# Antibody variants against an Acinetobacter DUF2004 domain-containing protein

Target, the DUF2004 domain-containing protein (residues unprefixed): MAISMHTRAAEKESQARNALFDAISFRNSFTQVVMQFIQHHLDTIPDAYWTAHFGSPKPSTEQIIDKLELDDHYALNADDLTDDEILFHENHLDFVLPADVSIYALCVSFENGKMYSISIAN

Starting Fv (heavy chain H: and light chain L:, each numbered sequentially): VH: EVQLVQSGAEVKKPGESLKISCKGSGYIFSRSAIGWVRQMPGKGLEWMGIIFNYDGYTRYSPSFQGQVTISADKSITTAYLQWSSLKASDTAMYYCARATKRLGRGLDHWGQGTLVTVSS VL: DIVMTQTPLSSPVTLGQPASISCRSSQSLVDIIGKNQLYWLQQRPGQPPRLLIYEASNRFSGVPDRFSGSGAGTDFTLKISRVEAEDVGVYYCMQAVQFPITFGGGTKVEIK

A model of the two together, with the target as the first chain:
């Protein structure tokens, strides 16, 4: 049970990260939203941030996607969450830029164990 | 529960340096940002800049870029606003305020303010 | 920079009557996910500001339901349905869609 649940969570994260890379590598239905996220932050965050966290004032889209962090902020208060809220967070994975510099995340959503959507969320 | 407690009022002369503080408690300091806001006597609010407490990344209003330094020490959950050389026009109330992701960049908790008076 | 214009500058109101404050921005405050990054603050005499409304229409915790925010894009309104003595103060709108964050000039609400 515990190994199976841990393996399923790791599989969801891996699937989500693959979907984000696929969106920037191939033109698919998620390319626009992923590129919108990337371009927004390149346009609005100064070069000093990119140099400090990515080693370049103009990192590639691949470098940006590779360094996105899975946000587990909700886990700090898991005891206060309803079963519906826990299920929601298990099926909506938020990927954020390092150092909490942005209020936005790329959210990868799952239904019945299968990824179905990528959106920008806050 | 969430509190921002600022250092006390200051009376200074032009040309003197000053560093005022804002200590946060009741929340995870490193997962939030602290903004600084100026209010000149009888005037409205002016955003000066913001510091992201995790790594000290800062952004300044163009009007204040190069005029002040914003910094933080996360080990004591404290943000700072600093002048190297005060001017009489720096006489104002200075507020710190917390920004978190959950409310956009809304400033959801405010310090009590630090009155800075600069006169000959 | 986004310019925030508030009207009126002063709003004397009879106790128990409604008040309405307007805020207009020089650019749309709609962000990349369709939310209006517009905030309302209250500053009572001698006190720091406090958050009333976030994202145009959501009341912050502990804010009475007589306060409501509305609007979208560039035009926003704060309403107080029945003004109480404790509502005296200056009200500011604030945009946070882009840096630098900018404030309206303020609207003074007072009892006449």
């Amino acid at each position: 049970m515990a190994i199976s649940m841990h393996t399923r969570a790791a599989e969801k994260e891996s699937q989500a990260r693959n979907a984000l890379f696929d969106a920037i590598s191939f033109r698919n239905s998620f390319t626009q939203v992923v590129m919108q996220f990337i371009q927004h932050h390149l346009d609005t965050i100064p070069d000093a941030y990119w140099t400090a966290h990515f080693g370049s004032p103009k990192p590639s889209t691949e470098q940006i996607i590779d360094k996105l962090e899975l946000d587990d902020h909700y886990a700090l208060n898991a005891d206060d969450l309803t079963d519906d809220e826990i299920l929601f967070h298990e099926n909506h994975l938020d990927f954020v830029l390092p150092a909490d510099v942005s209020i936005y995340a790329l959210c990868v959503s799952f239904e019945n164990g299968k990824m179905y959507s990528i959106s920008i969320a806050n | 529960e969430v509190q921002l407690v600022q250092s006390g009022a200051e009376v200074k002369k032009p040309g003197e340096s000053l560093k005022i503080s804002c200590k946060g408690s009741g929340y995870i300091f490193s997962r939030s940002a602290i903004g600084w806001v100026r209010q000149m006597p009888g005037k409205g609010l002016e955003w000066m800049g913001i510091i992201f407490n995790y790594d000290g990344y800062t952004r300044y209003s163009p009007s204040f870029q190069g005029q002040v330094t914003i910094s933080a020490d996360k080990s004591i959950t404290t943000a700072y606003l600093q002048w190297s050389s005060l001017k009489a026009s720096d006489t104002a109330m200075y507020y710190c305020a917390r920004a978190t992701k959950r409310l956009g960049r809304g400033l959801d908790h405010w310090g009590q303010g630090t009155l800075v008076t600069v006169s000959s | 920079d986004i310019v925030m214009t508030q009207t009126p500058l002063s709003s004397p109101v009879t106790l128990g009557q409604p008040a309405s404050i307007s805020c207009r921005s020089s650019q749309s405050l709609v962000d990349i996910i369709g939310k209006n990054q517009l905030y309302w603050l209250q500053q009572r005499p001698g006190q720091p500001p406090r958050l009333l409304i976030y994202e145009a229409s959501n009341r912050f915790s502990g804010v009475p339901d007589r306060f409501s925010g509305s609007g979208a894009g560039t035009d926003f309104t704060l309403k107080i349905s029945r003004v109480e003595a404790e509502d005296v103060g200056v009200y500011y709108c604030m945009q946070a869609v882009q840096f630098p964050i900018t404030f309206g000039g303020g609207t003074k609400v007072e009892i006449k």

All structures and outcomes here are model predictions, and none was tested by experiment.

1. The first variant was H:R105F + L:Q37R. H:R105, in CDR-H3, had only grazed V101 and I103, and L:Q37, in CDR-L1, lay loosely against I103, Y104 and N122. Our calculations indicated that the pair strongly favored complex formation, and it became the baseline. H:F105 packed against V101, S102 and I103, while L:R37 and the H:K101 backbone hydrogen-bonded to the target's C-terminal N122. L:K35 and L:E55 let go of N122, and L:I33 of A121. Better nonpolar packing and a positive charge near the terminus could both have helped.

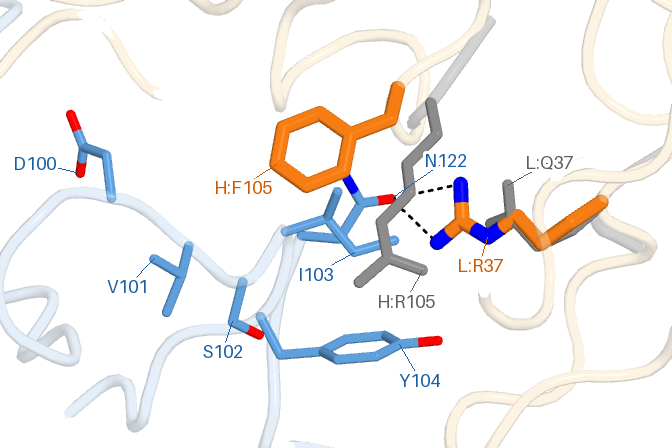
H:R105F + L:Q37R beside V101, I103 and N122, with old side chains gray, new ones orange and target residues blue. Here and below, any dashes link polar atoms that lie close in one sampled model; only those that persist from model to model count as bonds in the text.

2. Next came H:F52Y + H:K101R. H:F52, in CDR-H2, rested on D100 and V101, while H:K101, in CDR-H3, formed a salt bridge with D100 and touched I103. Recognition was predicted to continue essentially unaltered, so the baseline stayed. The tyrosine added a hydrogen bond to the V101 backbone, and the arginine left D100 for D71 and D94. These gains and losses may have roughly cancelled.

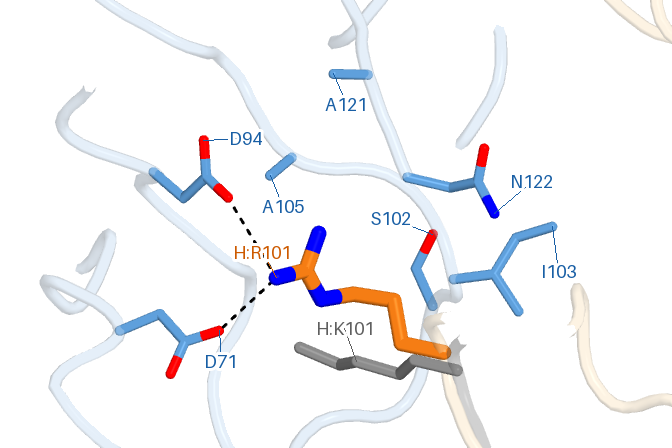
H:K101R with D71, D94, I103 and N122.

3. H:Y57F + H:G104F removed the hydroxyl from a CDR-H2 tyrosine lying against Y49 and V101, and added a ring to a CDR-H3 glycine that skimmed I103 and N122. Predicted binding was far weaker, and the antibody could not be placed reliably. Crowding at H:104 seemed plausible, although the missing hydroxyl may also have mattered.

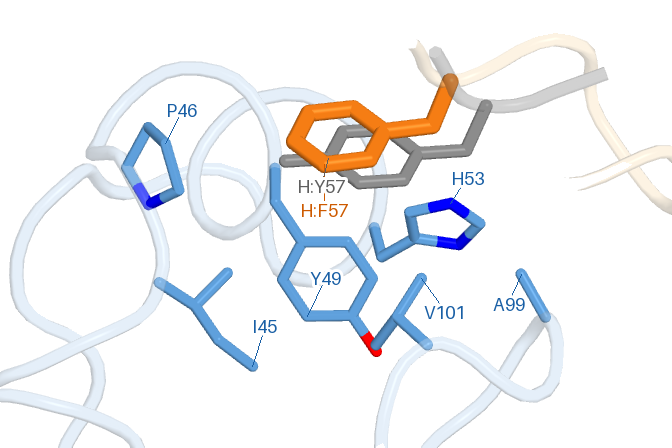
H:Y57F near P46, Y49 and V101.

4. H:F105T + L:I32Q changed the ring covering V101, S102 and I103, along with a CDR-L1 isoleucine nestled among H40, Y104 and I120. The calculations indicated that this strongly disfavored complex formation. No dependable structure emerged, but both mutations put polar groups where hydrophobic side chains had packed, which probably accounted for the loss.

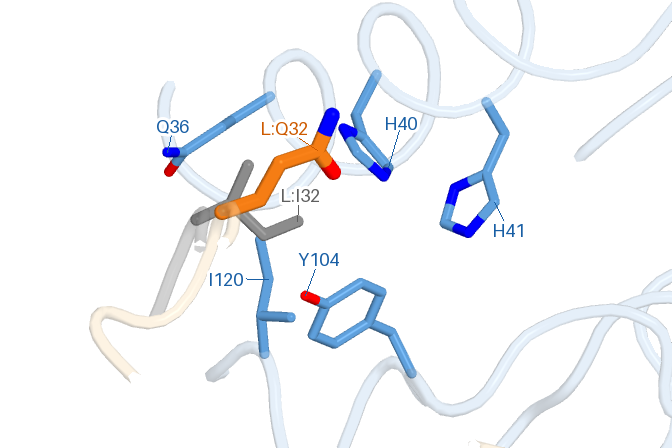
L:I32Q, superimposed on the baseline pose, with H40, Y104 and I120.

5. H:K101Y + H:G104V replaced the lysine paired with D100 and the glycine next to I103 and N122. Recognition was expected to deteriorate sharply, and the binding geometry was left uncertain. Tyrosine cannot form the salt bridge, and valine needs more room and allows fewer backbone conformations than glycine, so either could have been responsible.

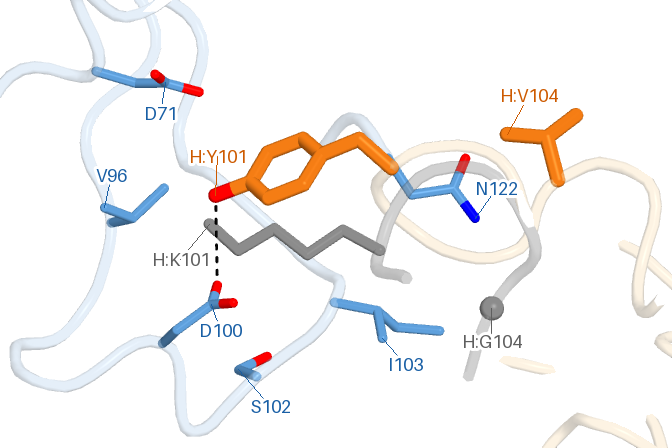
H:K101Y + H:G104V alongside D100, I103 and N122.

6. H:I28D put an acid in CDR-H1, where the isoleucine had just reached L76 and N77. Modelled binding was about the same, and the mutation was not kept. The aspartate still brushed L76, while nearby H:R31 lost a salt bridge it had made with D71. This edge of the interface appeared to contribute little.

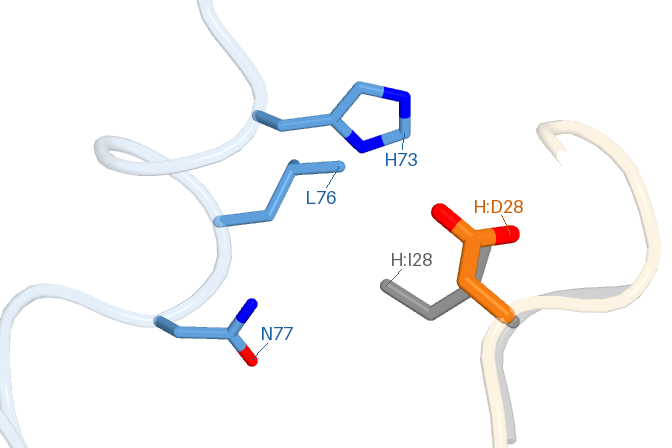
H:I28D near H73, L76 and N77.

7. H:D55E lengthened a CDR-H2 acid that hydrogen-bonded to H53 and leaned on A99. Our calculations indicated that it favored complex formation, and it joined the baseline. Glutamate kept both contacts, while H:F52 drew away from D100, and H:F105 from V101 and S102. The contacts did not explain the gain, though the longer side chain may have reached H53 more comfortably.

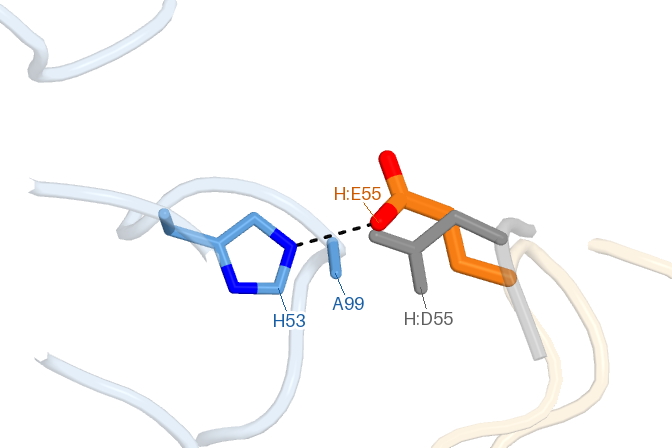
H:D55E with H53 and A99.

8. H:I28V trimmed one carbon from the isoleucine, which in this baseline sat against L76. Recognition was predicted to remain much as before, and the baseline was retained. Valine made only glancing contact with L76 and N77, again suggesting that close packing here was dispensable.

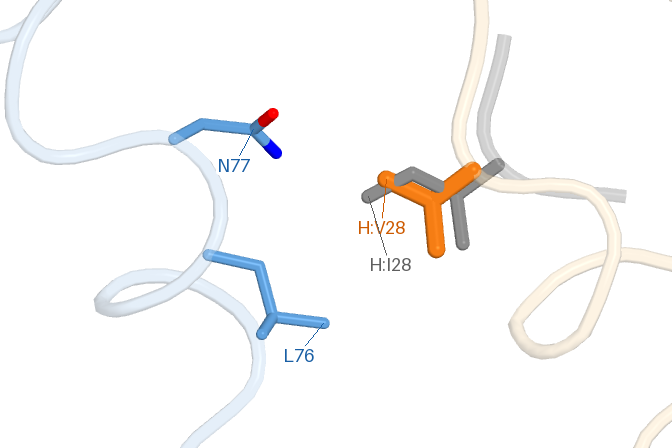
H:I28V next to L76 and N77.

9. H:E55W + L:R37Q placed a bulky ring where glutamate met H53 and A99, and returned the arginine bonded to N122 to the original glutamine. Computed binding was much weaker, with no trustworthy model of the complex. Glutamine had hardly engaged N122 at the start, so that bond was probably lost, and tryptophan may also have fitted poorly beside H53.

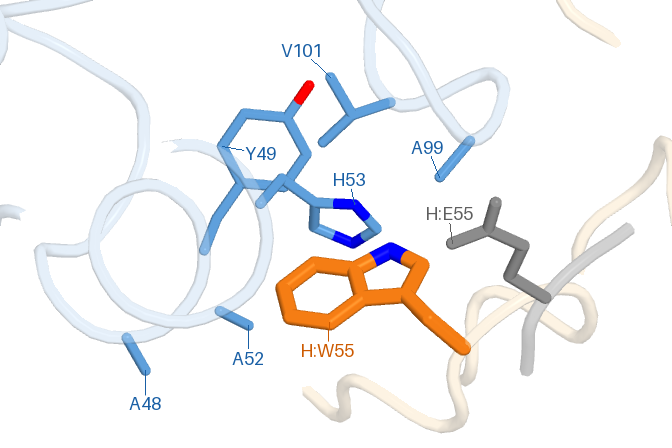
H:E55W among Y49, H53 and A99.

10. H:R102Y + L:R37F made two arginines aromatic. Both had hydrogen-bonded to N122, H:R102 through its backbone in CDR-H3. By our calculations the pair heavily disfavored complex formation, and no orientation could be assigned with confidence. Removing two positive charges near an acidic surface was a likely cause, and a phenylalanine side chain cannot replace arginine's hydrogen bond.

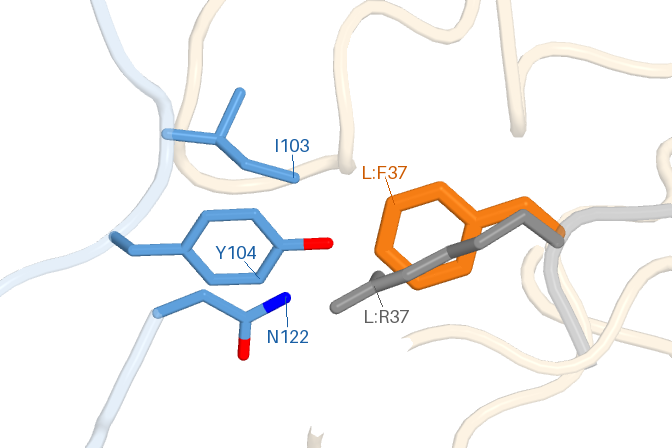
L:R37F with I103, Y104 and N122.

11. H:E55D + H:F105K shortened the acid at H53 and A99 again and replaced the ring on I103 with lysine. Recognition was predicted to deteriorate greatly, and the model settled on no clear arrangement. The reversion undid an earlier gain, but aspartate had been compatible with a defined complex, so suspicion fell mainly on the charge introduced beside nonpolar I103.

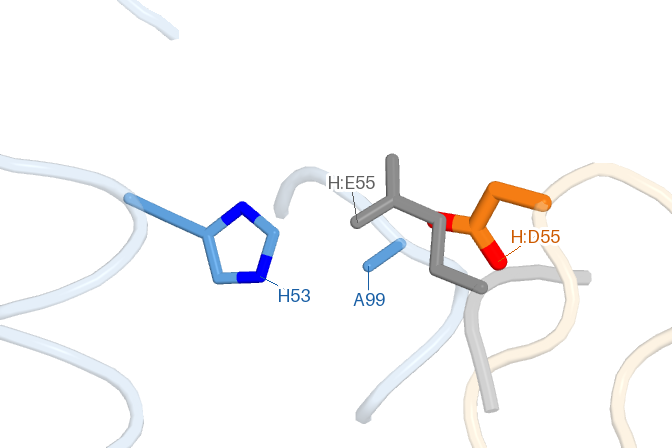
H:E55D beside H53 and A99.

12. H:Y57R + L:I33S altered the tyrosine on Y49 and V101 and a CDR-L1 isoleucine on Y104 and I120. Predicted binding was far weaker. The new contacts could not be read reliably, but a charged arginine and a small polar serine would presumably have covered these hydrophobic patches poorly.

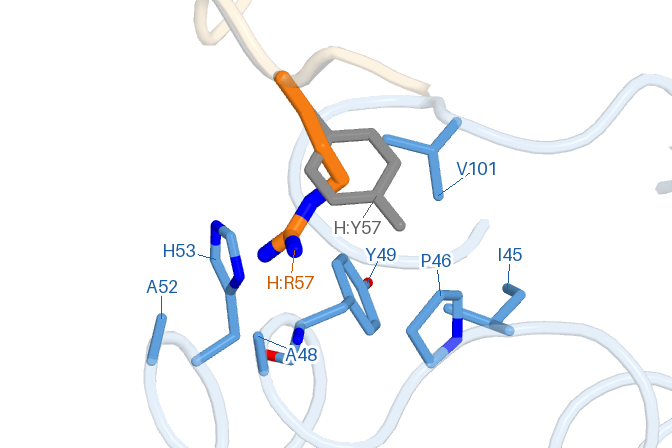
H:Y57R, overlaid on the baseline pose, with Y49, H53 and V101.

13. H:Y54K + H:F105L exchanged a CDR-H2 tyrosine touching A99 and the phenylalanine on I103. The calculations indicated that this favored complex formation, and both mutations entered the baseline. H:K54 formed a salt bridge with E69 in place of the A99 contact, and H:L105 still packed against I103. The new charge pair was an attractive explanation, but neither mutation was tried alone. At least H:105 did not seem to need a ring.

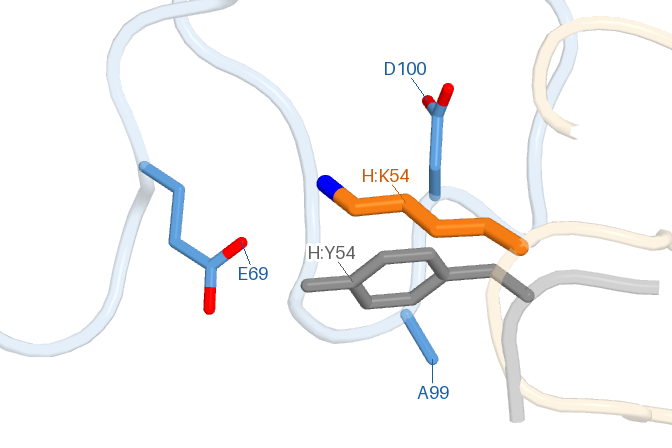
H:Y54K with E69, A99 and D100.

14. L:R37I changed only the light-chain arginine that hydrogen-bonded to N122. Recognition was expected to deteriorate severely. Isoleucine found no lasting contact with the target. This single mutation gave the clearest evidence for L:R37, whose reach, charge and hydrogen bonding probably suited the terminus, and it agreed with the paired variants containing glutamine or phenylalanine here.

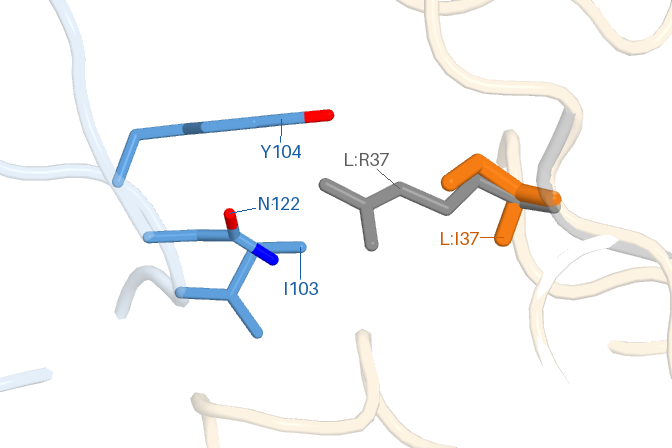
L:R37I near I103, Y104 and N122.

15. H:Y57I + L:I32Q replaced the ring against Y49 and V101 and the isoleucine among H40, Y104 and I120, whose backbone also bonded to Q36. Modelled binding was much weaker, with the antibody's placement unresolved. Both variants containing L:I32Q had now fared badly, as had all those changing H:Y57. Each position probably mattered, but neither was isolated.

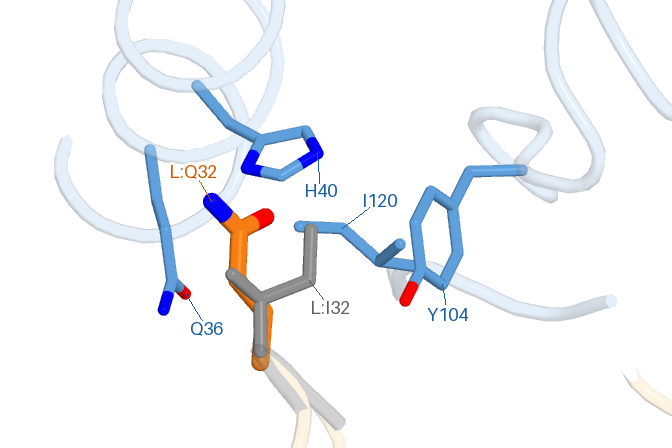
L:I32Q, superimposed on the baseline pose, with Q36, H40, Y104 and I120.

16. H:F52Y + H:K101R was tried again on the current baseline, where H:F52 touched V101 and H:K101 engaged D100, I103 and N122. This time our calculations indicated that it disfavored complex formation, and it was dropped. Tyrosine again bonded to the V101 backbone, but arginine traded D100 for D71 without gaining D94. That poorer exchange may explain why a previously neutral pair carried a cost in this background.

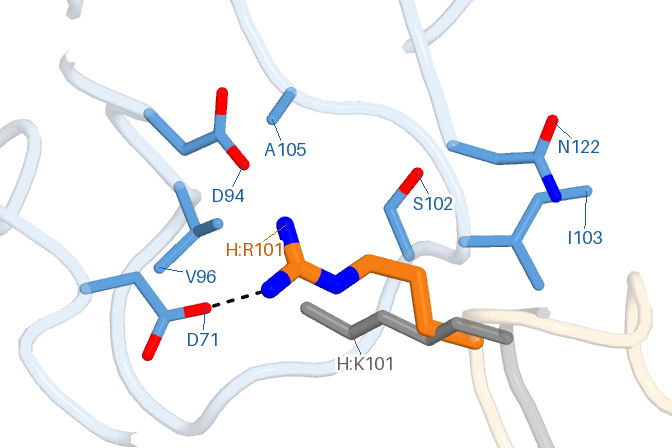
H:K101R among D71, D94, I103 and N122.

17. H:I28T + H:R31N changed the CDR-H1 residues that rested on L76 and formed a salt bridge with D71, respectively. Recognition was predicted to be about unchanged, and the baseline stood. Threonine grazed N77, asparagine lay against H73, and the H:R102 backbone gained a hydrogen bond to N122. The D71 salt bridge again appeared expendable.

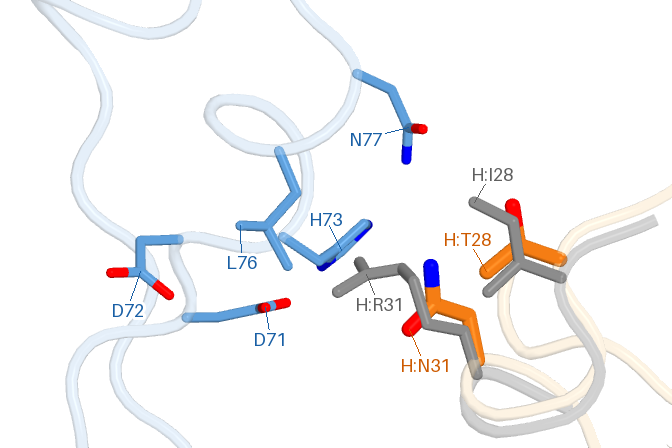
H:I28T + H:R31N with D71, H73, L76 and N77.

The best design was variant 13, carrying H:Y54K + H:D55E + H:R105L + L:Q37R relative to the start. It was predicted to bind far better than the starting Fv, and its interface was modelled with confidence.

Its sequence: VH: EVQLVQSGAEVKKPGESLKISCKGSGYIFSRSAIGWVRQMPGKGLEWMGIIFNKEGYTRYSPSFQGQVTISADKSITTAYLQWSSLKASDTAMYYCARATKRLGLGLDHWGQGTLVTVSS VL: DIVMTQTPLSSPVTLGQPASISCRSSQSLVDIIGKNRLYWLQQRPGQPPRLLIYEASNRFSGVPDRFSGSGAGTDFTLKISRVEAEDVGVYYCMQAVQFPITFGGGTKVEIK

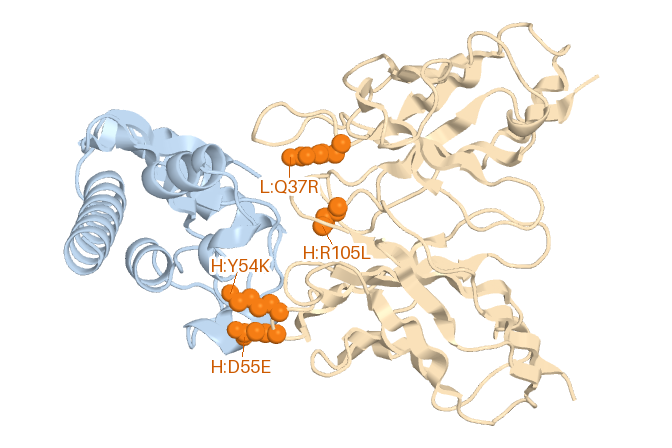
The whole final complex, with the target pale blue, the binder pale orange and side chains that differ from the start as orange spheres.

Overall, the predictions favored hydrophobic packing flanked by well-placed charges. The best-supported requirement was arginine at L:37, bonded to N122. Glutamate was preferred to aspartate at H:55, although the final model retained its A99 contact without the H53 bond. On the evidence of paired mutations, the predictions also favored lysines at H:101 and H:54, facing D100 and E69, leucine or phenylalanine at H:105 against I103, tyrosine at H:57 against Y49 and V101, and isoleucines at L:32 and L:33 over Y104 and I120. H:F52 covered V101, while L:D31 at Y104 and H:R59 at T44 and P46 made contacts that were never varied.

The changes to avoid, by these predictions, were loss of L:R37 and, less certainly, polar or charged replacements at the hydrophobic positions, bulk at H:G104, and aromatic rings in place of H:E55, H:K101 or H:R102. H:28 and H:31 tolerated the substitutions tried but offered no predicted gain.